# Shaping an antibody Fv against a DUF1488 protein

A glutamine in a surface loop, hydrogen-bonded to the antibody's backbone, marked this site on a DUF1488 domain-containing protein from Pseudomonadota. All structures and binding outcomes described here were computed, not measured.

Target: MEIKFEKKEAYDINNEGLLFDALVDGEKVTCVATREALWEGLEGDQVLSLQAAFEAGQERIQDAARVLIADGVQRSHGLEDLPQPVVVKRAHIAVV

Starting antibody: VH: QITLKESGPTLVKPTQTLTLTCTVSGFSLTEYVVHWIRQPPGKALEWLGVIGRKGIKNYNAAFMSRLTITKDNSKNQVVLTMNNMDPVDTATYYCARSLKLYPVLDYWGQGTLVTVSS VL: DIQMTQSPSSLSASVGDRVTITCKASQDILLLLAWYQQKPGKAPKLLIYDASTRFTGVPDRFSGSGYGTDFTFTISSLQPEDIATYFCQQGYDVSWTFGQGTKLEIK

Folding the sequences together gives this model.
């Protein structure tokens, strides 16, 4: 399973975070990094803009998303049934 | 109860260095970030900069060549230093803390008017 | 820097009136907009953050809306104690900016 990521300049009001896309074997999966993950979960603090925090912590956010997608695909009937958006929270950052 | 209070000189001569101290109470500088903001008489608020919980600094580009913000967590103090003061820098200077997880200022000091003149 | 332009710059209204102030950002700031009230000789007080969320203890007559570049602040029924200058502020960029303010007076 090949996972690549794309930037997205959008916000998810319901999950309170920045949207980004994963390409899972070429198929788009919507992800969100919560503002808690961005400002509390990364090694920076609340002096960066939300976008700057995302860019600075991008590798860790993406690694957490890879784990969540892989686990979600195994627990579902494949990518079609994966619940979206995939939500990257502070707890997911802490373990990568 | 949460308080912030600015202290320092109220009159500064052109070219001198201004140093203001913000003393905070009711919260920890290891948990909340503190910003400096100023307001020239009758004009809009101008954001000057911020020092983070771990000491990361971010300054308004218009001031960053002459602006320094430092802090001492154990003394509950955040210090603003601004070099080469000019009469246009006459303003009320505020320190304020940000609300956690939101880029807004929930508690402000009373402010201190700094006049820059000969 | 992201410029924040308020309209109107001043406004006179009667007690009980609905008051509307607008704020326009020079670029998309998502929902990262706050509204403050400032009375003469006092520091600003936070009223609204994330465009529409009231800060703790703020009366229900104060509300906000908007997303992107166009934002609105409303006082549903003006009270005498609402005489103040109102400012918007963006927190989207690394450098925060404030609107020039709207001075509100009671007729």

Numbering is sequential along each chain. Antibody residues are labelled heavy or light, and all other numbered residues are the target's.

## The Gln46 loop and the Tyr11 patch

The first design changed heavy valine 33 to isoleucine and heavy isoleucine 56 to alanine. The valine had grazed Gln46 and Val47, while the isoleucine had rested on Val47. The pair was predicted to boost binding and was kept. Heavy Ala56 nearly let go of Val47, but heavy Ile33 pressed against Gln46, perhaps filling a gap with its extra carbon.

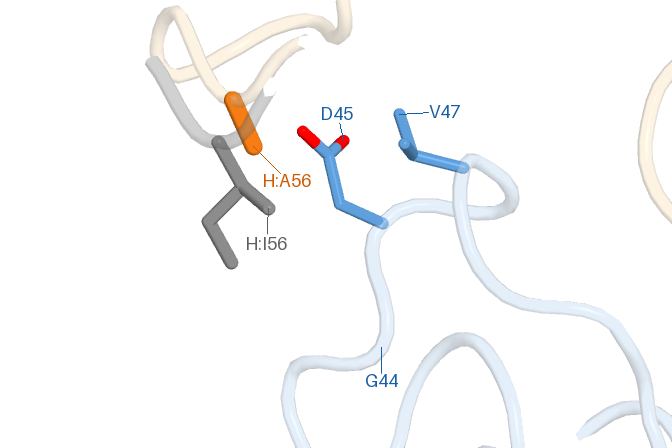
Heavy isoleucine 56 (gray) to alanine (orange), with target Asp45 and Val47 (blue). Here and below, any dashes link polar atoms that lie close in one sampled model; the text follows the consensus of the predictions, so the two can differ.

Next came light leucine 32 to phenylalanine and light valine 94 to serine. The leucine had brushed Arg35 and Leu50, the valine Ser49. This design came out ahead in the prediction, and both mutations stayed. The ring lay against Tyr11 and Leu50, probably burying more nonpolar surface, and the serine hydrogen-bonded to the Ser49 backbone.

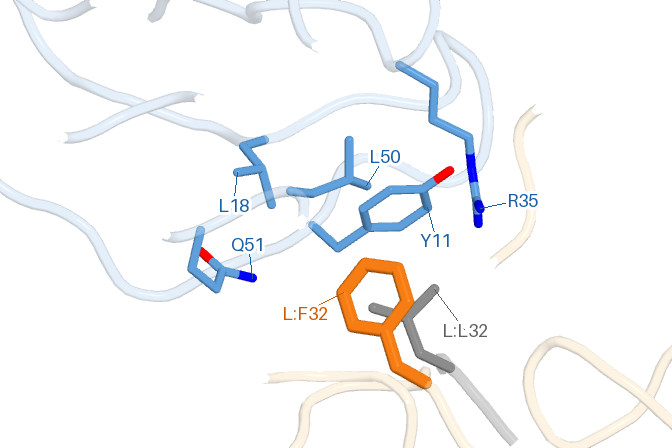
Light leucine 32 to phenylalanine, with Tyr11, Leu18 and Leu50.

Heavy lysine 100 to asparagine, at the fringe of Gln46, accompanied light tyrosine 92 to histidine, replacing a ring that met Gln51 and hydrogen-bonded to Glu9. Predicted to be harmless but no better, they were set aside. Histidine kept only the Gln51 contact, suggesting that the Glu9 bond was dispensable.

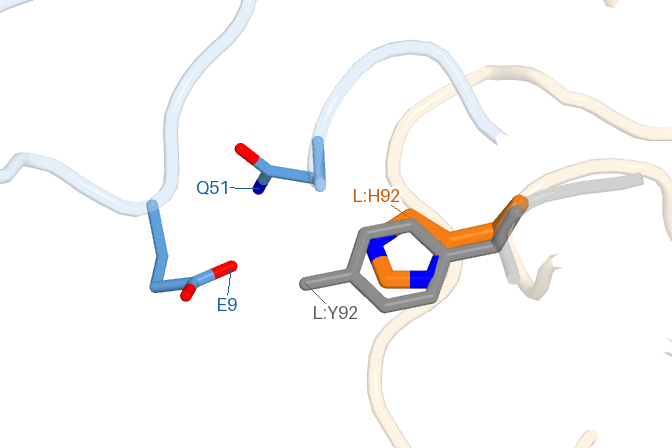
Light tyrosine 92 to histidine, with Glu9 and Gln51.

Heavy isoleucine 33 to tyrosine and heavy alanine 56 to serine altered a close contact with Gln46 and a faint one with Val47. In the prediction they fell far behind the best design so far. Both new side chains touched the loop, but heavy Leu101 lost Trp39 and its backbone bond to Gln46. The bulky tyrosine may have displaced its neighbours.

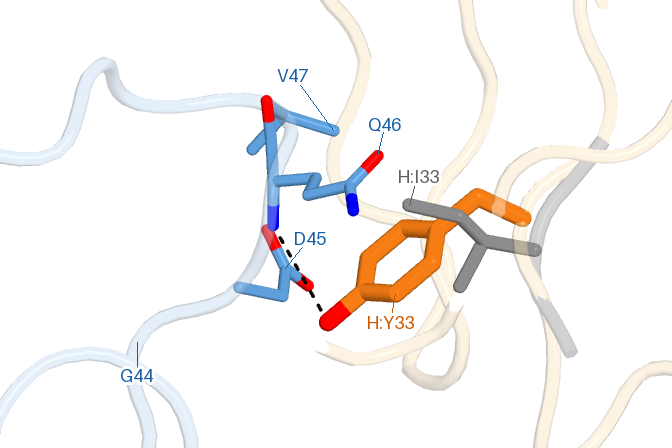
Heavy isoleucine 33 to tyrosine, with Asp45 and Gln46.

Another design combined heavy leucine 99 to isoleucine with heavy proline 103 to glycine. The leucine's backbone had bonded to Gln46, and the proline had leaned on Trp39. Predicted binding diminished. Glycine scarcely reached Trp39, and backbone bonds to Gln46 vanished, possibly because heavy CDR3 became less well shaped.

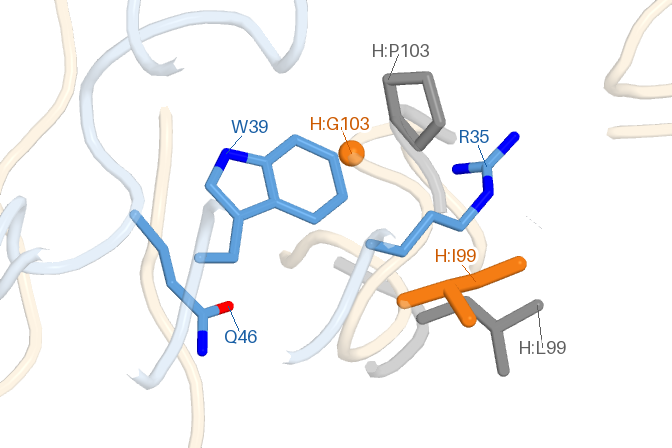
Heavy proline 103 to glycine and leucine 99 to isoleucine, with Trp39 and Gln46.

Light leucine 31 to methionine, against Tyr11, was paired with light tyrosine 92 to serine, against Glu9 and Gln51. The combination was predicted to be harmful. Methionine still met Tyr11, whereas serine lost Glu9 and hardly reached Gln51, hinting that a ring was useful there.

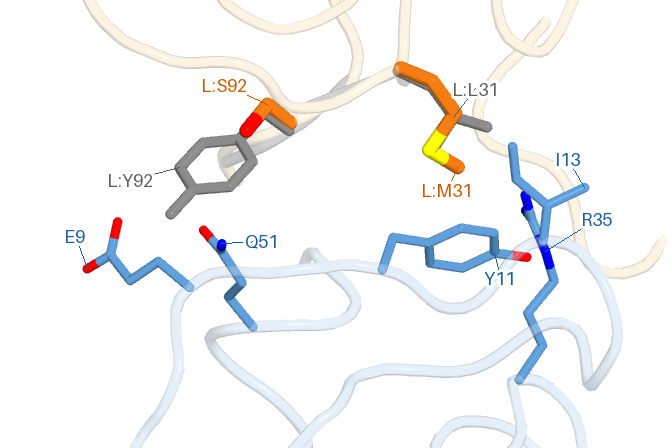
Light tyrosine 92 to serine and leucine 31 to methionine, with Glu9, Tyr11 and Gln51.

Heavy glycine 52 to alanine came with light serine 94 to threonine. The glycine had skimmed Asp45 and Val47, and the serine had bonded to Ser49. Predicted binding diminished sharply. Threonine lost that bond, while alanine pressed on Asp45 and Val47, where there may have been little room.

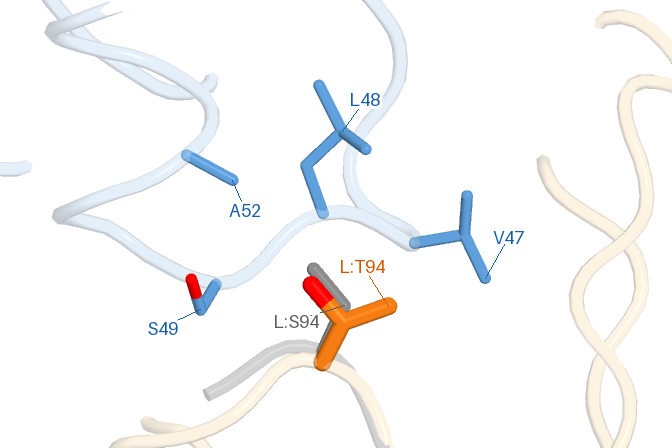
Light serine 94 to threonine, with Leu48, Ser49 and Ala52.

Heavy isoleucine 33 to valine and light phenylalanine 32 to leucine restored starting residues at the contacts with Gln46 and with Tyr11 and Leu50. This design came out far behind in the prediction. Those contacts faded, as did the Ser49 bond of light Ser94, suggesting that the extra bulk had helped at one or both positions.

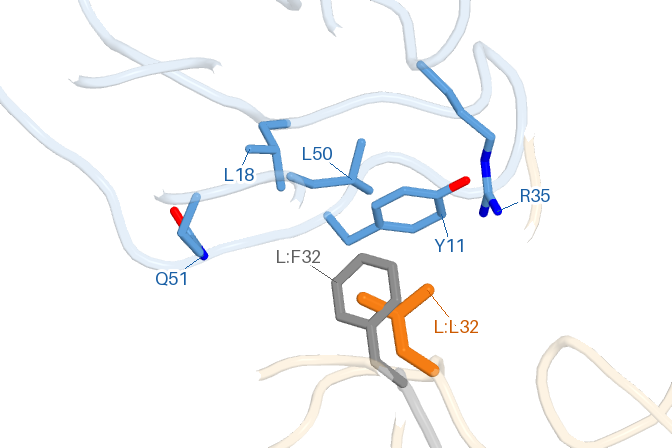
Light phenylalanine 32 to leucine, with Tyr11 and Leu50.

Heavy isoleucine 33 to alanine and light leucine 31 to isoleucine also changed residues lying against Gln46 and Tyr11, respectively. They were predicted to diminish binding. Light Ile31 kept Tyr11 and added Ile13, so alanine's poor reach toward Gln46 seemed the likelier cause.

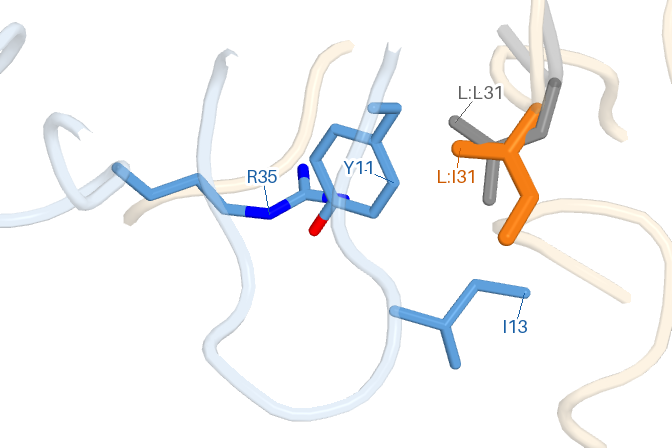
Light leucine 31 to isoleucine, with Tyr11 and Ile13.

## The Trp39 helix and its surroundings

Heavy arginine 53 to tyrosine was tried with heavy leucine 101 to lysine. The arginine had formed salt bridges with Glu40 and Asp45; the leucine had touched Trp39 and bonded through its backbone to Arg35 and Gln46. The pair was predicted to be harmful. Although tyrosine bonded to Gln46 and lysine paired with Glu36 and Glu40, heavy CDR3 lost backbone bonds to Gln46, which perhaps mattered more.

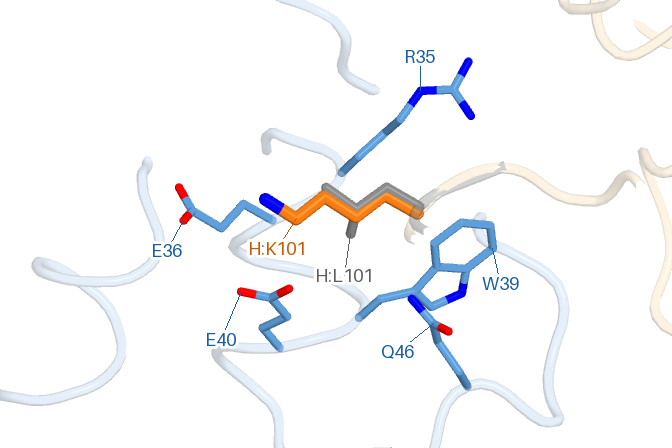
Heavy leucine 101 to lysine, with Glu36, Trp39 and Glu40.

Heavy valine 50 to glutamate changed a contact with Val47, and light tyrosine 92 to tryptophan changed the partner of Glu9 and Gln51. The prediction put this design behind. Tryptophan reached Leu18, but hydrogen bonds to Glu9 and the Val47 and Ser49 backbones disappeared. A charge against nonpolar Val47 was plausibly costly.

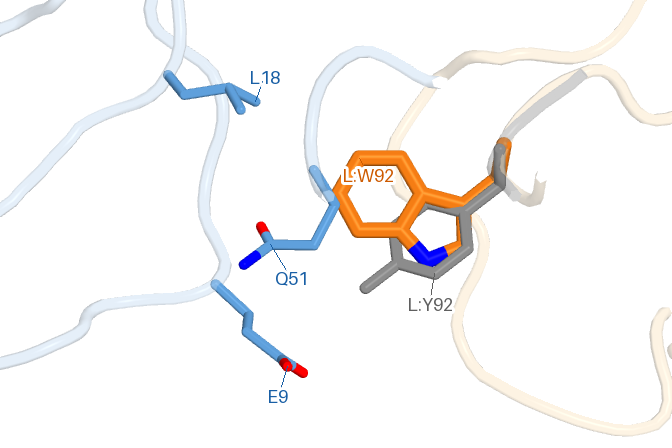
Light tyrosine 92 to tryptophan, with Glu9, Leu18 and Gln51.

Heavy leucine 99 to arginine, where the backbone bonded to Gln46, joined light leucine 31 to isoleucine, beside Tyr11. They were predicted to be harmless, and the best design so far stood. Both contacts survived, and isoleucine again reached Ile13. Arginine apparently preserved a backbone geometry that the earlier heavy Ile99 design had lost.

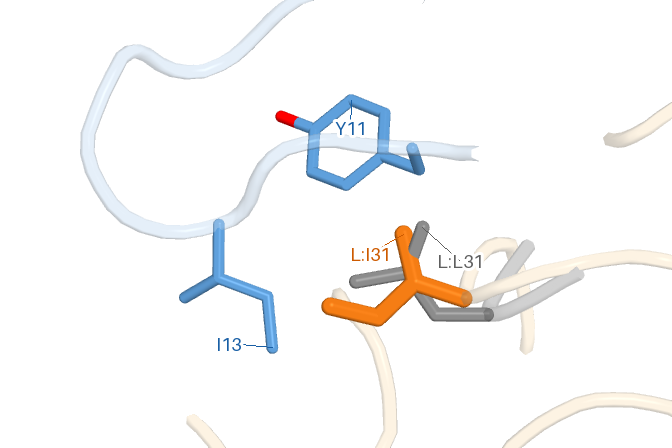
Light leucine 31 to isoleucine, with Tyr11 and Ile13.

Heavy lysine 57 to threonine and heavy serine 98 to methionine replaced residues in glancing contact with Val47 and Gln46, respectively. Predicted to be helpful, the pair was carried forward. Threonine remained peripheral, while methionine settled against Trp39, a plausible partner for its flexible, nonpolar chain. The backbones of heavy Gly55 and heavy Ala56 also bonded to Asp45, though heavy Arg53 lost its salt bridge there.

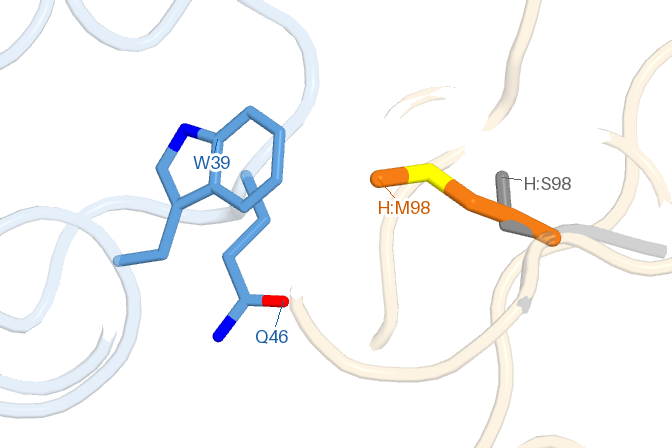
Heavy serine 98 to methionine, with Trp39 and Gln46.

Heavy arginine 53 to serine and heavy leucine 101 to phenylalanine followed. The arginine had engaged Glu40 and Asp45, the leucine Arg35, Glu36 and Glu40. Against the best design so far, predicted binding diminished. Serine bonded to Asp45 and phenylalanine added Trp39, but these gains may not have repaid the lost Glu40 salt bridge.

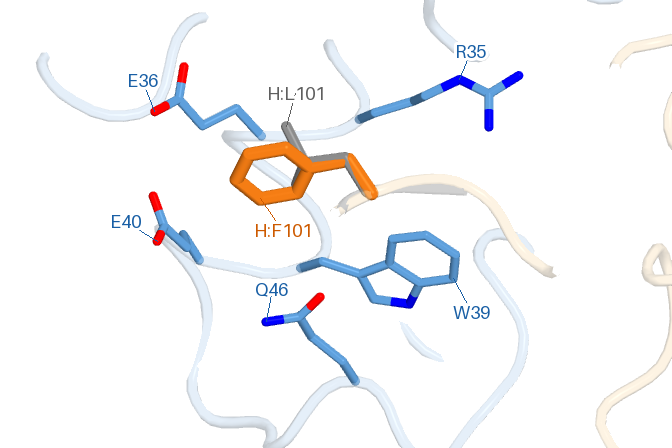
Heavy leucine 101 to phenylalanine, with Glu36, Trp39 and Glu40.

## Heavy CDR2 along Asp45

Heavy glycine 52 to alanine, just touching Asp45 and Val47, was combined with light phenylalanine 32 to methionine, amid Tyr11, Leu18 and Leu50. This was predicted to be very harmful. Methionine missed Leu18, and as alanine met the loop, heavy Gly55 and heavy Ala56 lost their Asp45 bonds, consistent with crowding.

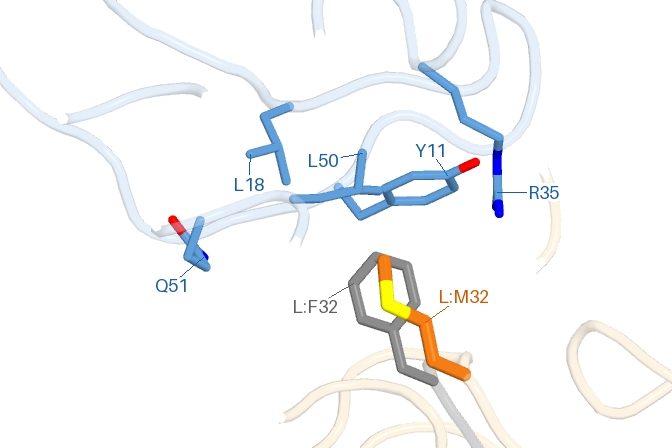
Light phenylalanine 32 to methionine, with Tyr11, Leu18 and Leu50.

Heavy isoleucine 33 to serine and heavy arginine 53 to tyrosine replaced partners of Gln46 and of Glu40 and Asp45. The design came out about level in the prediction and was not kept. Serine hardly reached Gln46, but tyrosine covered it and bonded to the Gly44 backbone, possibly compensating.

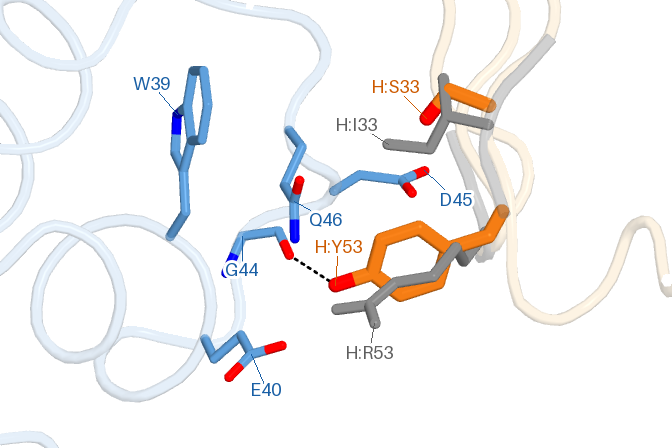
Heavy arginine 53 to tyrosine and isoleucine 33 to serine, with Glu40, Gly44 and Gln46.

Heavy threonine 57 to proline, at the edge of Val47, accompanied heavy tyrosine 102 to threonine. The tyrosine had lain along Arg35 and bonded to Glu16. The mutations were predicted to diminish binding. The new threonine bonded to Arg35 but lost Glu16, and proline made no lasting contact. Either the missing ring or a constrained backbone could have been responsible.

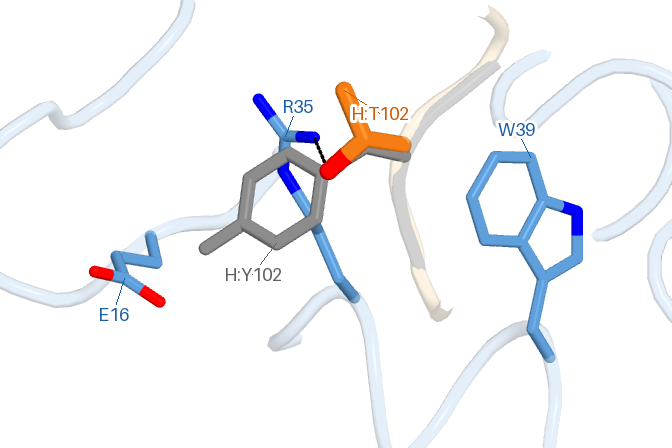
Heavy tyrosine 102 to threonine, with Glu16 and Arg35.

Heavy glycine 52 to alanine was also paired with light aspartate 93 to histidine. The glycine had grazed Asp45 and Val47, the aspartate Ser49. The prediction placed this design far behind. Histidine stayed marginal, while alanine pressed on the loop and neighbouring backbone bonds to Asp45 broke, again casting suspicion on the added methyl group.

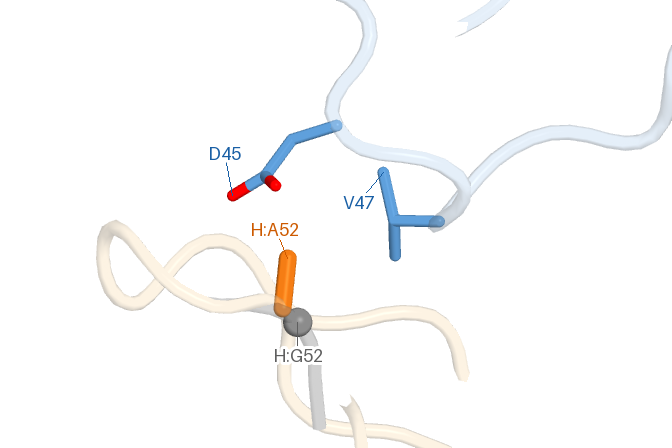
Heavy glycine 52 to alanine, with Asp45 and Val47.

## The whole interface

The best design overall carried heavy Ile33, Ala56, Thr57 and Met98 with light Phe32 and Ser94. It came out far ahead of the start in the prediction, with a confidently modelled interface.

Final antibody: VH: QITLKESGPTLVKPTQTLTLTCTVSGFSLTEYIVHWIRQPPGKALEWLGVIGRKGATNYNAAFMSRLTITKDNSKNQVVLTMNNMDPVDTATYYCARMLKLYPVLDYWGQGTLVTVSS VL: DIQMTQSPSSLSASVGDRVTITCKASQDILLFLAWYQQKPGKAPKLLIYDASTRFTGVPDRFSGSGYGTDFTFTISSLQPEDIATYFCQQGYDSSWTFGQGTKLEIK

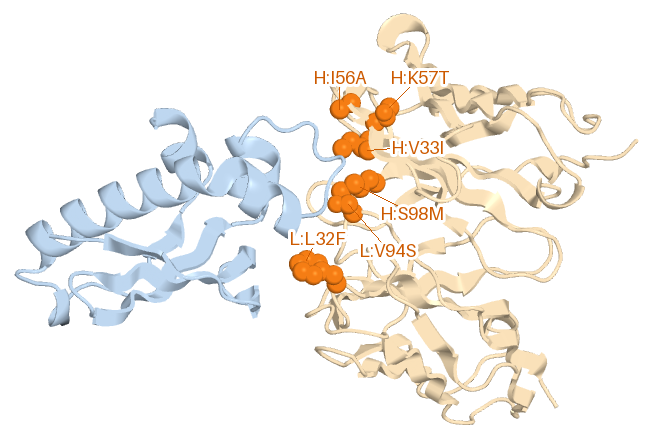
The final complex, with the target pale blue, the antibody pale orange and mutated side chains as orange spheres.

Along the target's Asp45 to Ser49 loop, the predictions favored a close fit and backbone hydrogen bonds: glycine at heavy 52, small alanine at heavy 56, serine at light 94, and a side chain covering Gln46, such as heavy Ile33. At the helix, they favored nonpolar heavy Met98 and heavy Pro103 against Trp39, positive heavy Arg53 opposite Glu40, and heavy Leu101 and heavy Tyr102 by Arg35. Rings suited light 32, between Tyr11 and Leu50, and light 92, where tyrosine or histidine met Gln51.

They disfavored designs that enlarged heavy 52, put tyrosine at heavy 33, set a charge against Val47 or removed those light-chain rings. Because mutations came in pairs, each single-residue preference remained an inference.